# Side-chain replacements in a nanobody against D-aminoacyl-tRNA deacylase

A helical tyrosine, flanked by a leucine and a threonine, marked the site where a nanobody was modelled on D-aminoacyl-tRNA deacylase from Psychrobacter arcticus. All structures and binding changes described here came from computation, with no laboratory measurement.

Target sequence: MRALIQRVKHASVSVDGHDVGAIEHGVLAYIGLGHDDNLQSAQRMVDKILTYRIFENDDDPAKYGKLDKNVQQVDGGLLLVSQFTLMAKTDKGRRPDFGGAMAPDAAQDLFAQLIAYAKTQHVDVATGQFGADMQVLSVNDGPLNFLLEVP

Starting nanobody: QVQLQESGGGLVQAGGSLRLSCAASGQTFNIVAMGWFRQAPGKEREFVALIFSSGGDTYYADSVQGRFTISRDNAETTVYLQMNSLKPEDTAVYYCAAFKLEDPRSVNIDVYWGQGTQVTVSS

A model of the two together, with the target as the first chain:
């Protein structure tokens, strides 16, 4: 399972001009599901995203300018967006190969379980619309972008 | 709409056991997971245990791991929390939660809450 995470000042997803999910200060996470991913992969990725220390600690002068806090410690939002294109094989050619991505019906089911798990661990969880033509607006804070992977 | 009814709370001595039940009724289709949360006076509500409808995978908060067991009936409409080796720190109102997929296309998960059941563990 792969994730591209961004620290954001705010982010939102719209479909056909309608807002379907939004956060303020927090993390925008694009999630790619591979063939062998399961609920344990989903749990590990959610825990990794929620505990990854990518926020500054302005409450401690000794920590100024350092990444010290996770999204839970700053009471930030988590916006989860399904993005199968993260599973593309890009090492050869100029045409993306999505053969590493989980089939759509199975991916939808696993992503629903991932969201349910995330909502047990964090208060401010928003989502995009699975399989839709989404418009994603974000203000990257930094910018800070990380590629995360779990087995 | 989903309605959740908790039962099985009460007063127990430290080291004792209780079994909580939560019955779901109404529109119970597409419940992805059910679980338990708890809230002690003056504290925020905290996660306790979760069971997924598909596959029966379970997850626990660190504070209850090895002492509490979540399970469900075969109809997946009732969940149980077996609480063993209870401590005074486990004293709280215990809430049942259901995680329902409202829109399969948007993966929209709504959370439904029970009214809560009091568990009191005396030292």
């Amino acid at each position: 399972m792969r994730a591209l995470i961004q620290r954001v000042k705010h982010a939102s997803v719209s479909v056909d001009g309608h807002d379907v999910g939004a956060i303020e200060h927090g993390v925008l996470a694009y999630i790619g599901l591979g063939h062998d991913d399961n609920l344990q992969s989903a749990q590990r990725m959610v825990d990794k995203i929620l505990t990854y220390r990518i926020f500054e600690n302005d409450d401690d002068p000794a920590k100024y300018g350092k990444l010290d806090k996770n999204v839970q410690q700053v009471d930030g939002g988590l916006l989860l967006v399904s993005q199968f294109t993260l599973m593309a094989k890009t090492d050869k050619g100029r045409r993306p190969d999505f053969g590493g991505a989980m089939a759509p019906d199975a991916a939808q089911d696993l992503f629903a379980q991932l969201i349910a798990y995330a909502k047990t661990q964090h208060v401010d969880v928003a989502t995009g619309q699975f399989g839709a033509d989404m418009q994603v607006l974000s203000v990257n804070d930094g910018p800070l972008n990380f590629l995360l992977e779990v087995p | 709409q989903v309605q959740l009814q908790e039962s099985g709370g009460g007063l127990v001595q430290a080291g004792g056991s209780l079994r909580l039940s939560c019955a779901a009724s109404g529109q119970t289709f597409n419940i992805v997971a059910m679980g338990w949360f708890r809230q002690a006076p003056g504290k925020e509500r905290e996660f306790v245990a979760l069971i997924f409808s598909s596959g029966g995978d379970t997850y626990y908060a660190d504070s209850v791991q090895g002492r509490f067991t979540i399970s469900r009936d075969n109809a997946e409409t009732t969940v149980y929390l077996q609480m063993n080796s209870l401590k005074p720190e486990d004293t709280a109102v215990y809430y049942c939660a259901a995680f329902k997929l409202e829109d399969p296309r948007s993966v929209n998960i709504d959370v439904y809450w029970g009214q809560g059941t009091q568990v009191t563990v005396s030292s």

Numbering ran sequentially along each chain, not by an antibody scheme. Each mutant carried one replacement in the nanobody and was compared with the current lead, initially the starting design.

## 1. R105I

Predicted engagement of the target by the R105I mutant intensified, and it became the current lead. In CDR3, the arginine had formed a backbone-to-backbone hydrogen bond with target F130, whereas isoleucine only grazed target Q108, Q129 and F130. These contacts did not explain the gain.

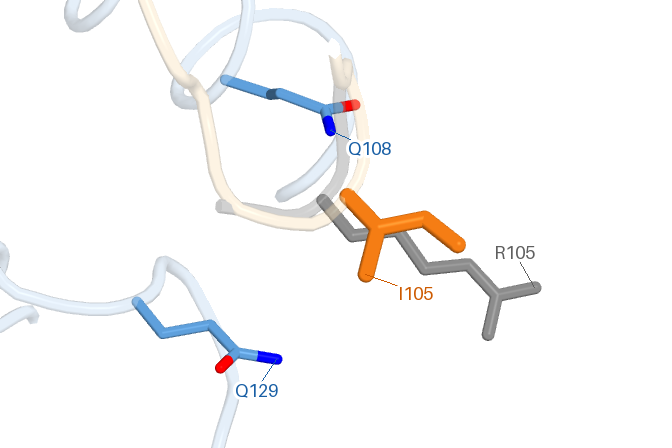
R105I near target Q108 and Q129, with the old side chain gray, the new one orange and target residues blue. Here and below, any dashes link polar atoms that lie close in one sampled model; some don't hold up in repeat predictions, and the text doesn't count them.

## 2. L50F

With L50F in place, the target was predicted to be engaged far less well than by the current lead. The CDR2 leucine had rested against target Y117 and T120, and the mutant could not be placed reliably. The rigid ring was probably too bulky for this space.

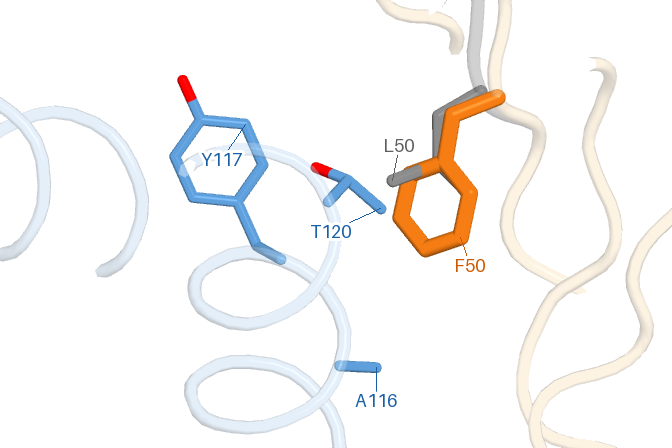
L50F beside target A116, Y117 and T120.

## 3. Y59G

The predicted effect of Y59G was much weaker binding. The CDR2 tyrosine had covered target L39, Q43 and Y117, while glycine made no consistent contact. Removing the ring presumably left this patch uncovered.

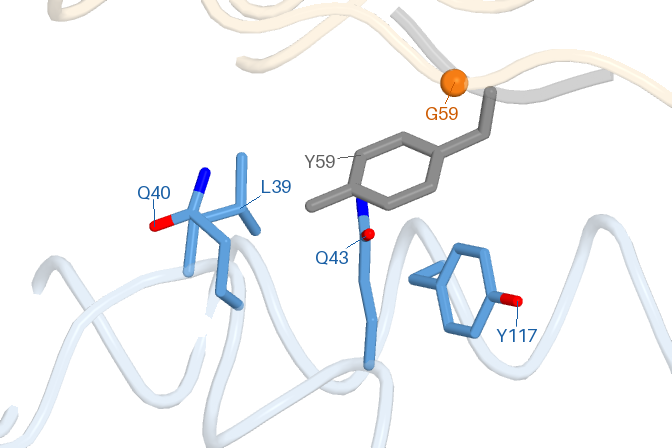
Y59G beside target L39, Q40, Q43 and Y117.

## 4. D57N

Modelled engagement by the D57N mutant waned. Aspartate and asparagine both lay against target L39 at this CDR2 position, so the contacts offered no explanation. The two are similar in size, which suggested a role for the negative charge.

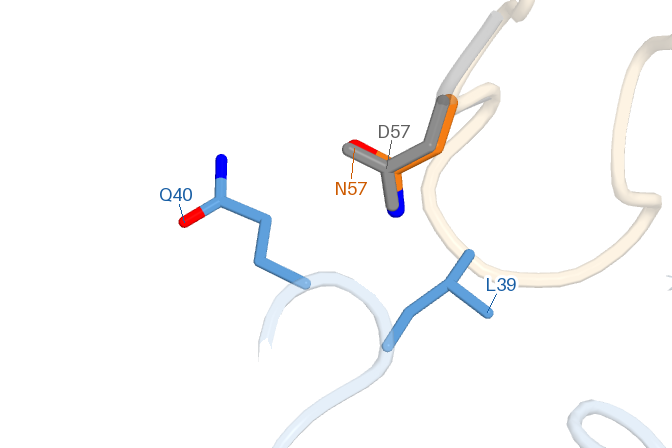
D57N near target L39 and Q40.

## 5. Y59W

With Y59W in place, predicted engagement fell far below that of the current lead. Tryptophan reached the same target residues as tyrosine: L39, Q43 and Y117. The loss was not evident from these contacts, although the larger, differently shaped ring may have fitted less well.

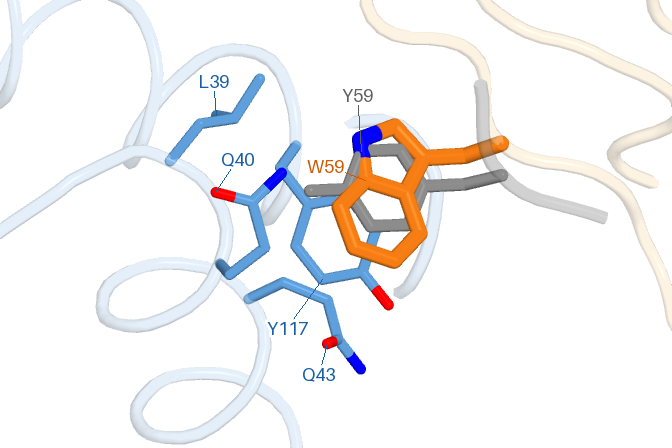
Y59W beside target L39, Q40, Q43 and Y117.

## 6. Y59R

Y59R was expected to weaken binding greatly. Arginine formed a salt bridge with target D47 and both packed against and hydrogen-bonded to target Y117, but gave up the tyrosine's contacts with target L39 and Q43. The new polar interactions apparently could not compensate for the ring.

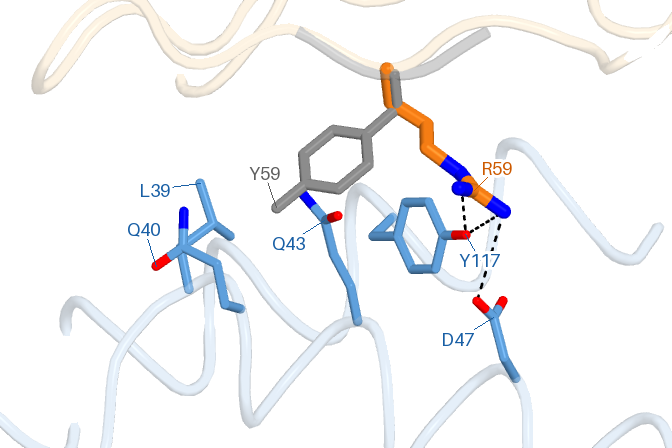
Y59R among target L39, Q40, Q43, D47 and Y117.

## 7. F52L

Computed engagement by the F52L mutant dropped sharply. The CDR2 phenylalanine had sat among target L39, Q113 and Y117, and with leucine no dependable binding arrangement emerged. Hydrophobicity alone seemed insufficient without the broad, flat ring.

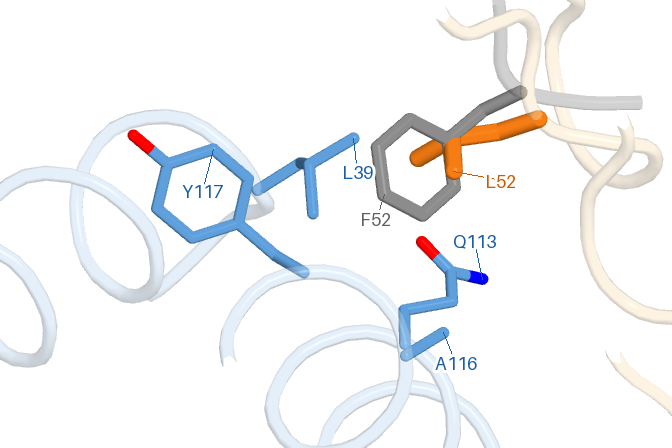
F52L beside target L39, Q113, A116 and Y117.

## 8. F52Y

With F52Y in place, the target was predicted to be engaged much more poorly. Tyrosine retained target L39 and Q113 and hydrogen-bonded to the Q113 backbone, but lost target Y117. Nanobody L50 also left target Y117, and nanobody Y59 traded its packing on target L39 and Q43 for a hydrogen bond to Y117. Although nanobody V32 gained target A112, the added hydroxyl appeared to unsettle the whole CDR2 cluster.

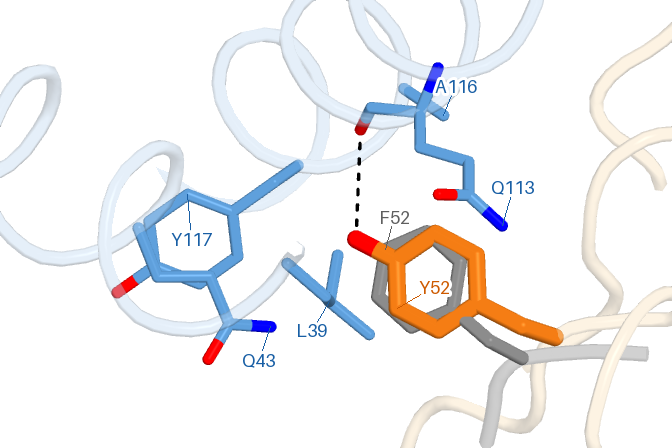
F52Y among target L39, Q43, Q113, A116 and Y117.

## 9. I109V

The predicted effect of I109V was stronger binding, and the replacement joined R105I in the current lead. This CDR3 position kept its contact with target I115 and its backbone hydrogen bond to target K119, while its packing shifted from K119 to target A112. Nanobody V32 and L101 also reached A112, and nanobody S106 gained a backbone-to-backbone hydrogen bond with target F130, though nanobody V107 lost target I115. One fewer carbon may have let the loop settle closer to the helix.

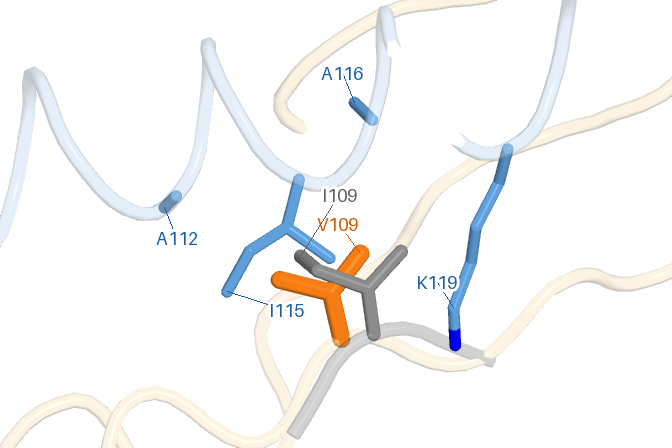
I109V beside target A112, I115, A116 and K119.

## 10. D57N

Predicted engagement waned when D57N was introduced into the updated lead. Both side chains touched target L39 and hydrogen-bonded to target Q40, but in the mutant nanobody V32 lost target A112 and Q113. The repeated decline supported a preference for aspartate, although the local contacts did not show why.

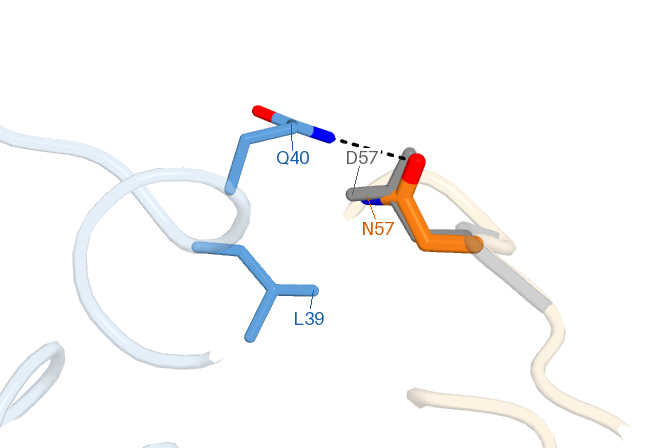
D57N in the updated lead, near target L39 and Q40.

## 11. V109G

With V109G in place, modelled engagement was far poorer than that of the current lead. Valine had packed against target A112 and I115, and the glycine mutant could not be positioned with confidence. Glycine probably both emptied this hydrophobic spot and loosened CDR3.

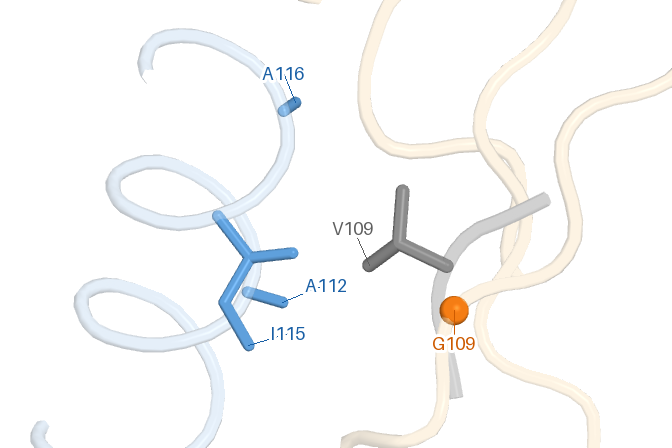
V109G beside target A112, I115 and A116.

## 12. V107L

V107L was predicted to make binding much weaker. The CDR3 valine had nestled among target Q108, F111, A112 and F130; leucine kept the two phenylalanines and gained target I115, but lost Q108 and A112. The backbone hydrogen bond with target F130 passed from nanobody S106 to I105, which also packed against target Q129. The longer side chain seemed to displace the loop.

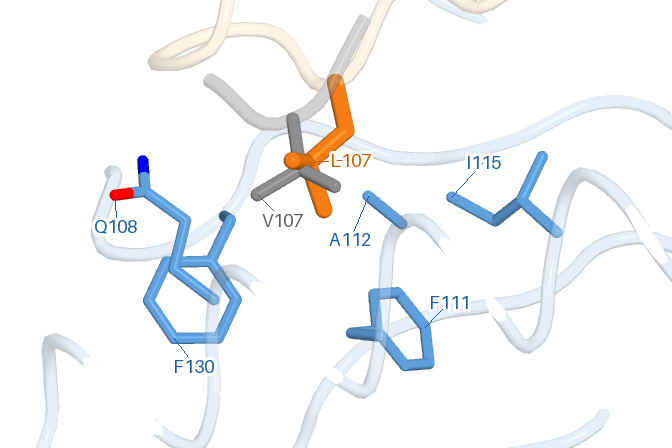
V107L among target Q108, F111, A112, I115 and F130.

## 13. F52R

Predicted engagement by the F52R mutant declined steeply. No trustworthy arrangement was found once arginine replaced the ring lying against target L39, Q113 and Y117. A flexible, charged side chain presumably suited this largely nonpolar spot poorly.

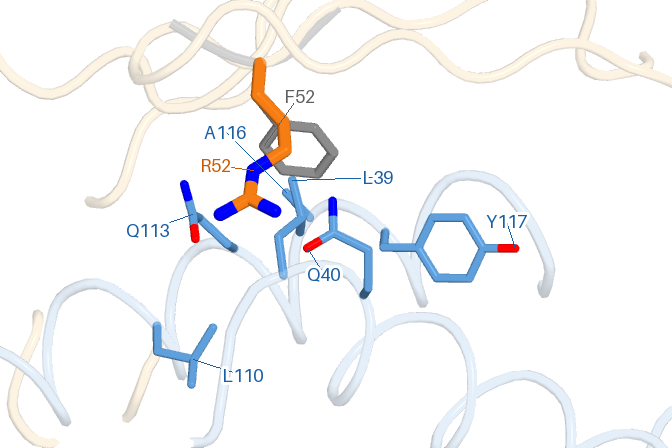
F52R laid onto the earlier design's pose, near target L39, Q40, L110, Q113, A116 and Y117.

## 14. Y59K

With Y59K in place, the target was expected to be engaged less well than by the current lead. Lysine packed only against target Y117, losing target L39 and Q43. Taken with the glycine, tryptophan and arginine mutants, this suggested that the patch favored the particular size and shape of tyrosine.

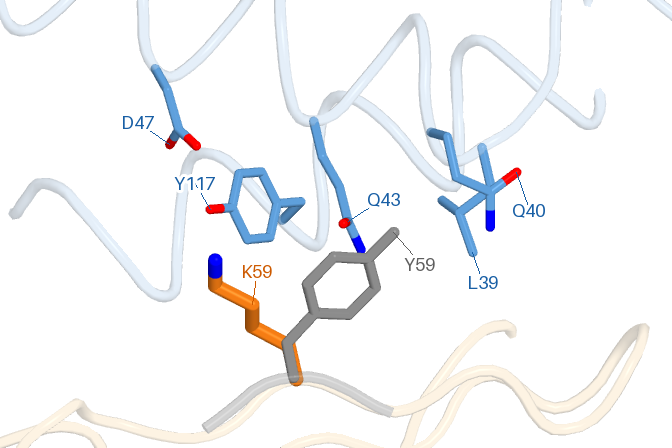
Y59K near target L39, Q40, Q43, D47 and Y117.

## 15. V111D

The computed effect of V111D was stronger binding, and the mutant became the current lead. The CDR3 valine had only brushed target K119, whereas aspartate formed a salt bridge with it. The backbone of nanobody I105 also gained a hydrogen bond to target Q108. Pairing a nearby positive charge at little cost in packing plausibly accounted for the gain.

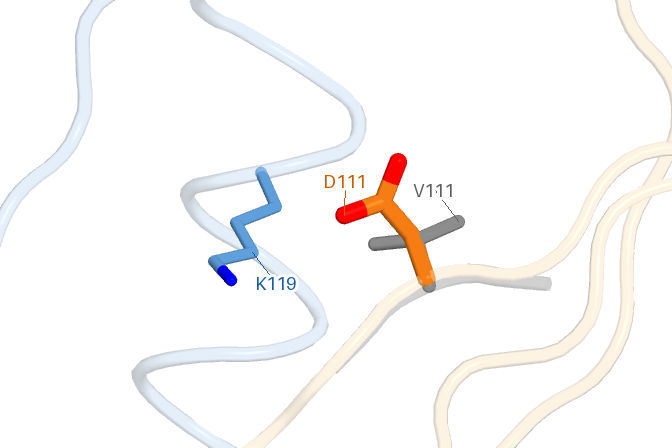
V111D beside target K119.

## 16. V109I

Modelled engagement by the V109I mutant, which restored the original isoleucine, waned. Both residues contacted target A112 and I115 and made the backbone hydrogen bond to target K119. Nanobody P104 gained a backbone hydrogen bond to target Q108, but nanobody L101 lost target A112, consistent with the extra carbon holding part of the loop away from the helix.

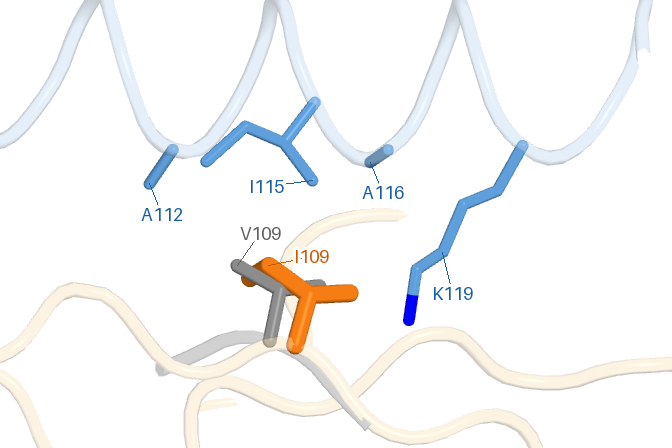
V109I beside target A112, I115, A116 and K119.

## 17. D57K

With D57K in place, predicted engagement fell below that of the current lead. Lysine kept the contact with target L39 but lost the hydrogen bond to target Q40. Because asparagine had also fared worse even with that bond intact, the missing negative charge was a possible common cause.

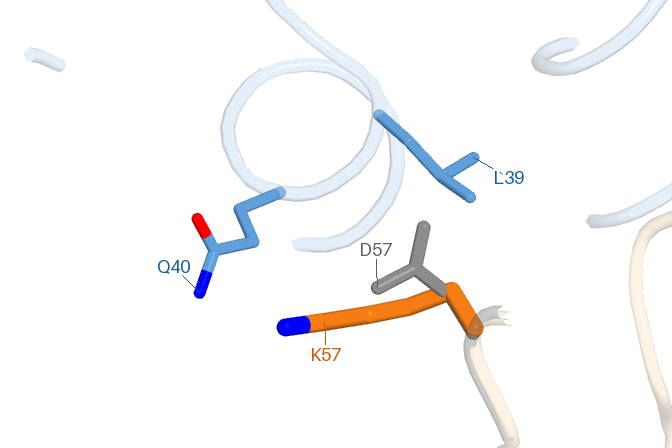
D57K near target L39 and Q40.

## The final design and the preferences of the site

The best design was R105I/I109V/V111D. It was predicted to bind far better than the starting nanobody, and its interface was modelled with confidence.

Final nanobody: QVQLQESGGGLVQAGGSLRLSCAASGQTFNIVAMGWFRQAPGKEREFVALIFSSGGDTYYADSVQGRFTISRDNAETTVYLQMNSLKPEDTAVYYCAAFKLEDPISVNVDDYWGQGTQVTVSS

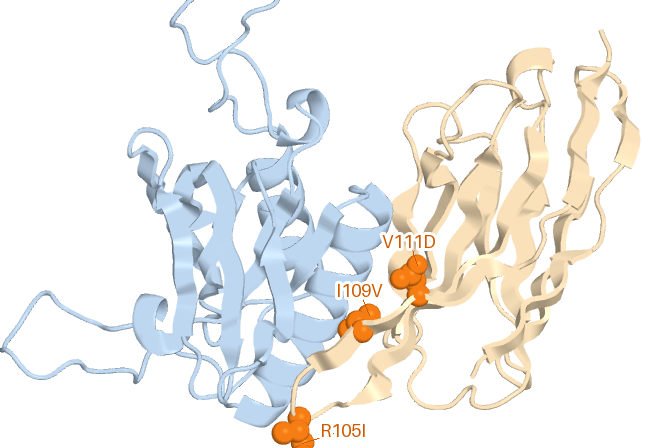
The whole final complex, with the target pale blue, the nanobody pale orange and the side chains that differ from the start as orange spheres.

In CDR2, the predictions favored a closely fitted cluster around target L39 and Y117: leucine at nanobody position 50, phenylalanine at 52 and tyrosine at 59, with aspartate at 57 beside target Q40. Nanobody F37, F47 and F99 lay against target T120, but were not varied.

In CDR3, the predictions favored compact valines at nanobody positions 107 and 109, against target F111, A112, I115 and F130, and an aspartate at 111 to pair with target K119. Backbone hydrogen bonds to target Q108, K119 and F130 accompanied this packing. Isoleucine was preferred to arginine at nanobody position 105, for reasons that remained unclear.

The predictions disfavored added bulk at nanobody positions 50, 59, 107 and 109, glycine at 59 or 109, loss of the acid at 57, and smaller, hydroxylated or charged substitutes for F52. New polar bonds were not enough when they came at the expense of CDR2 packing.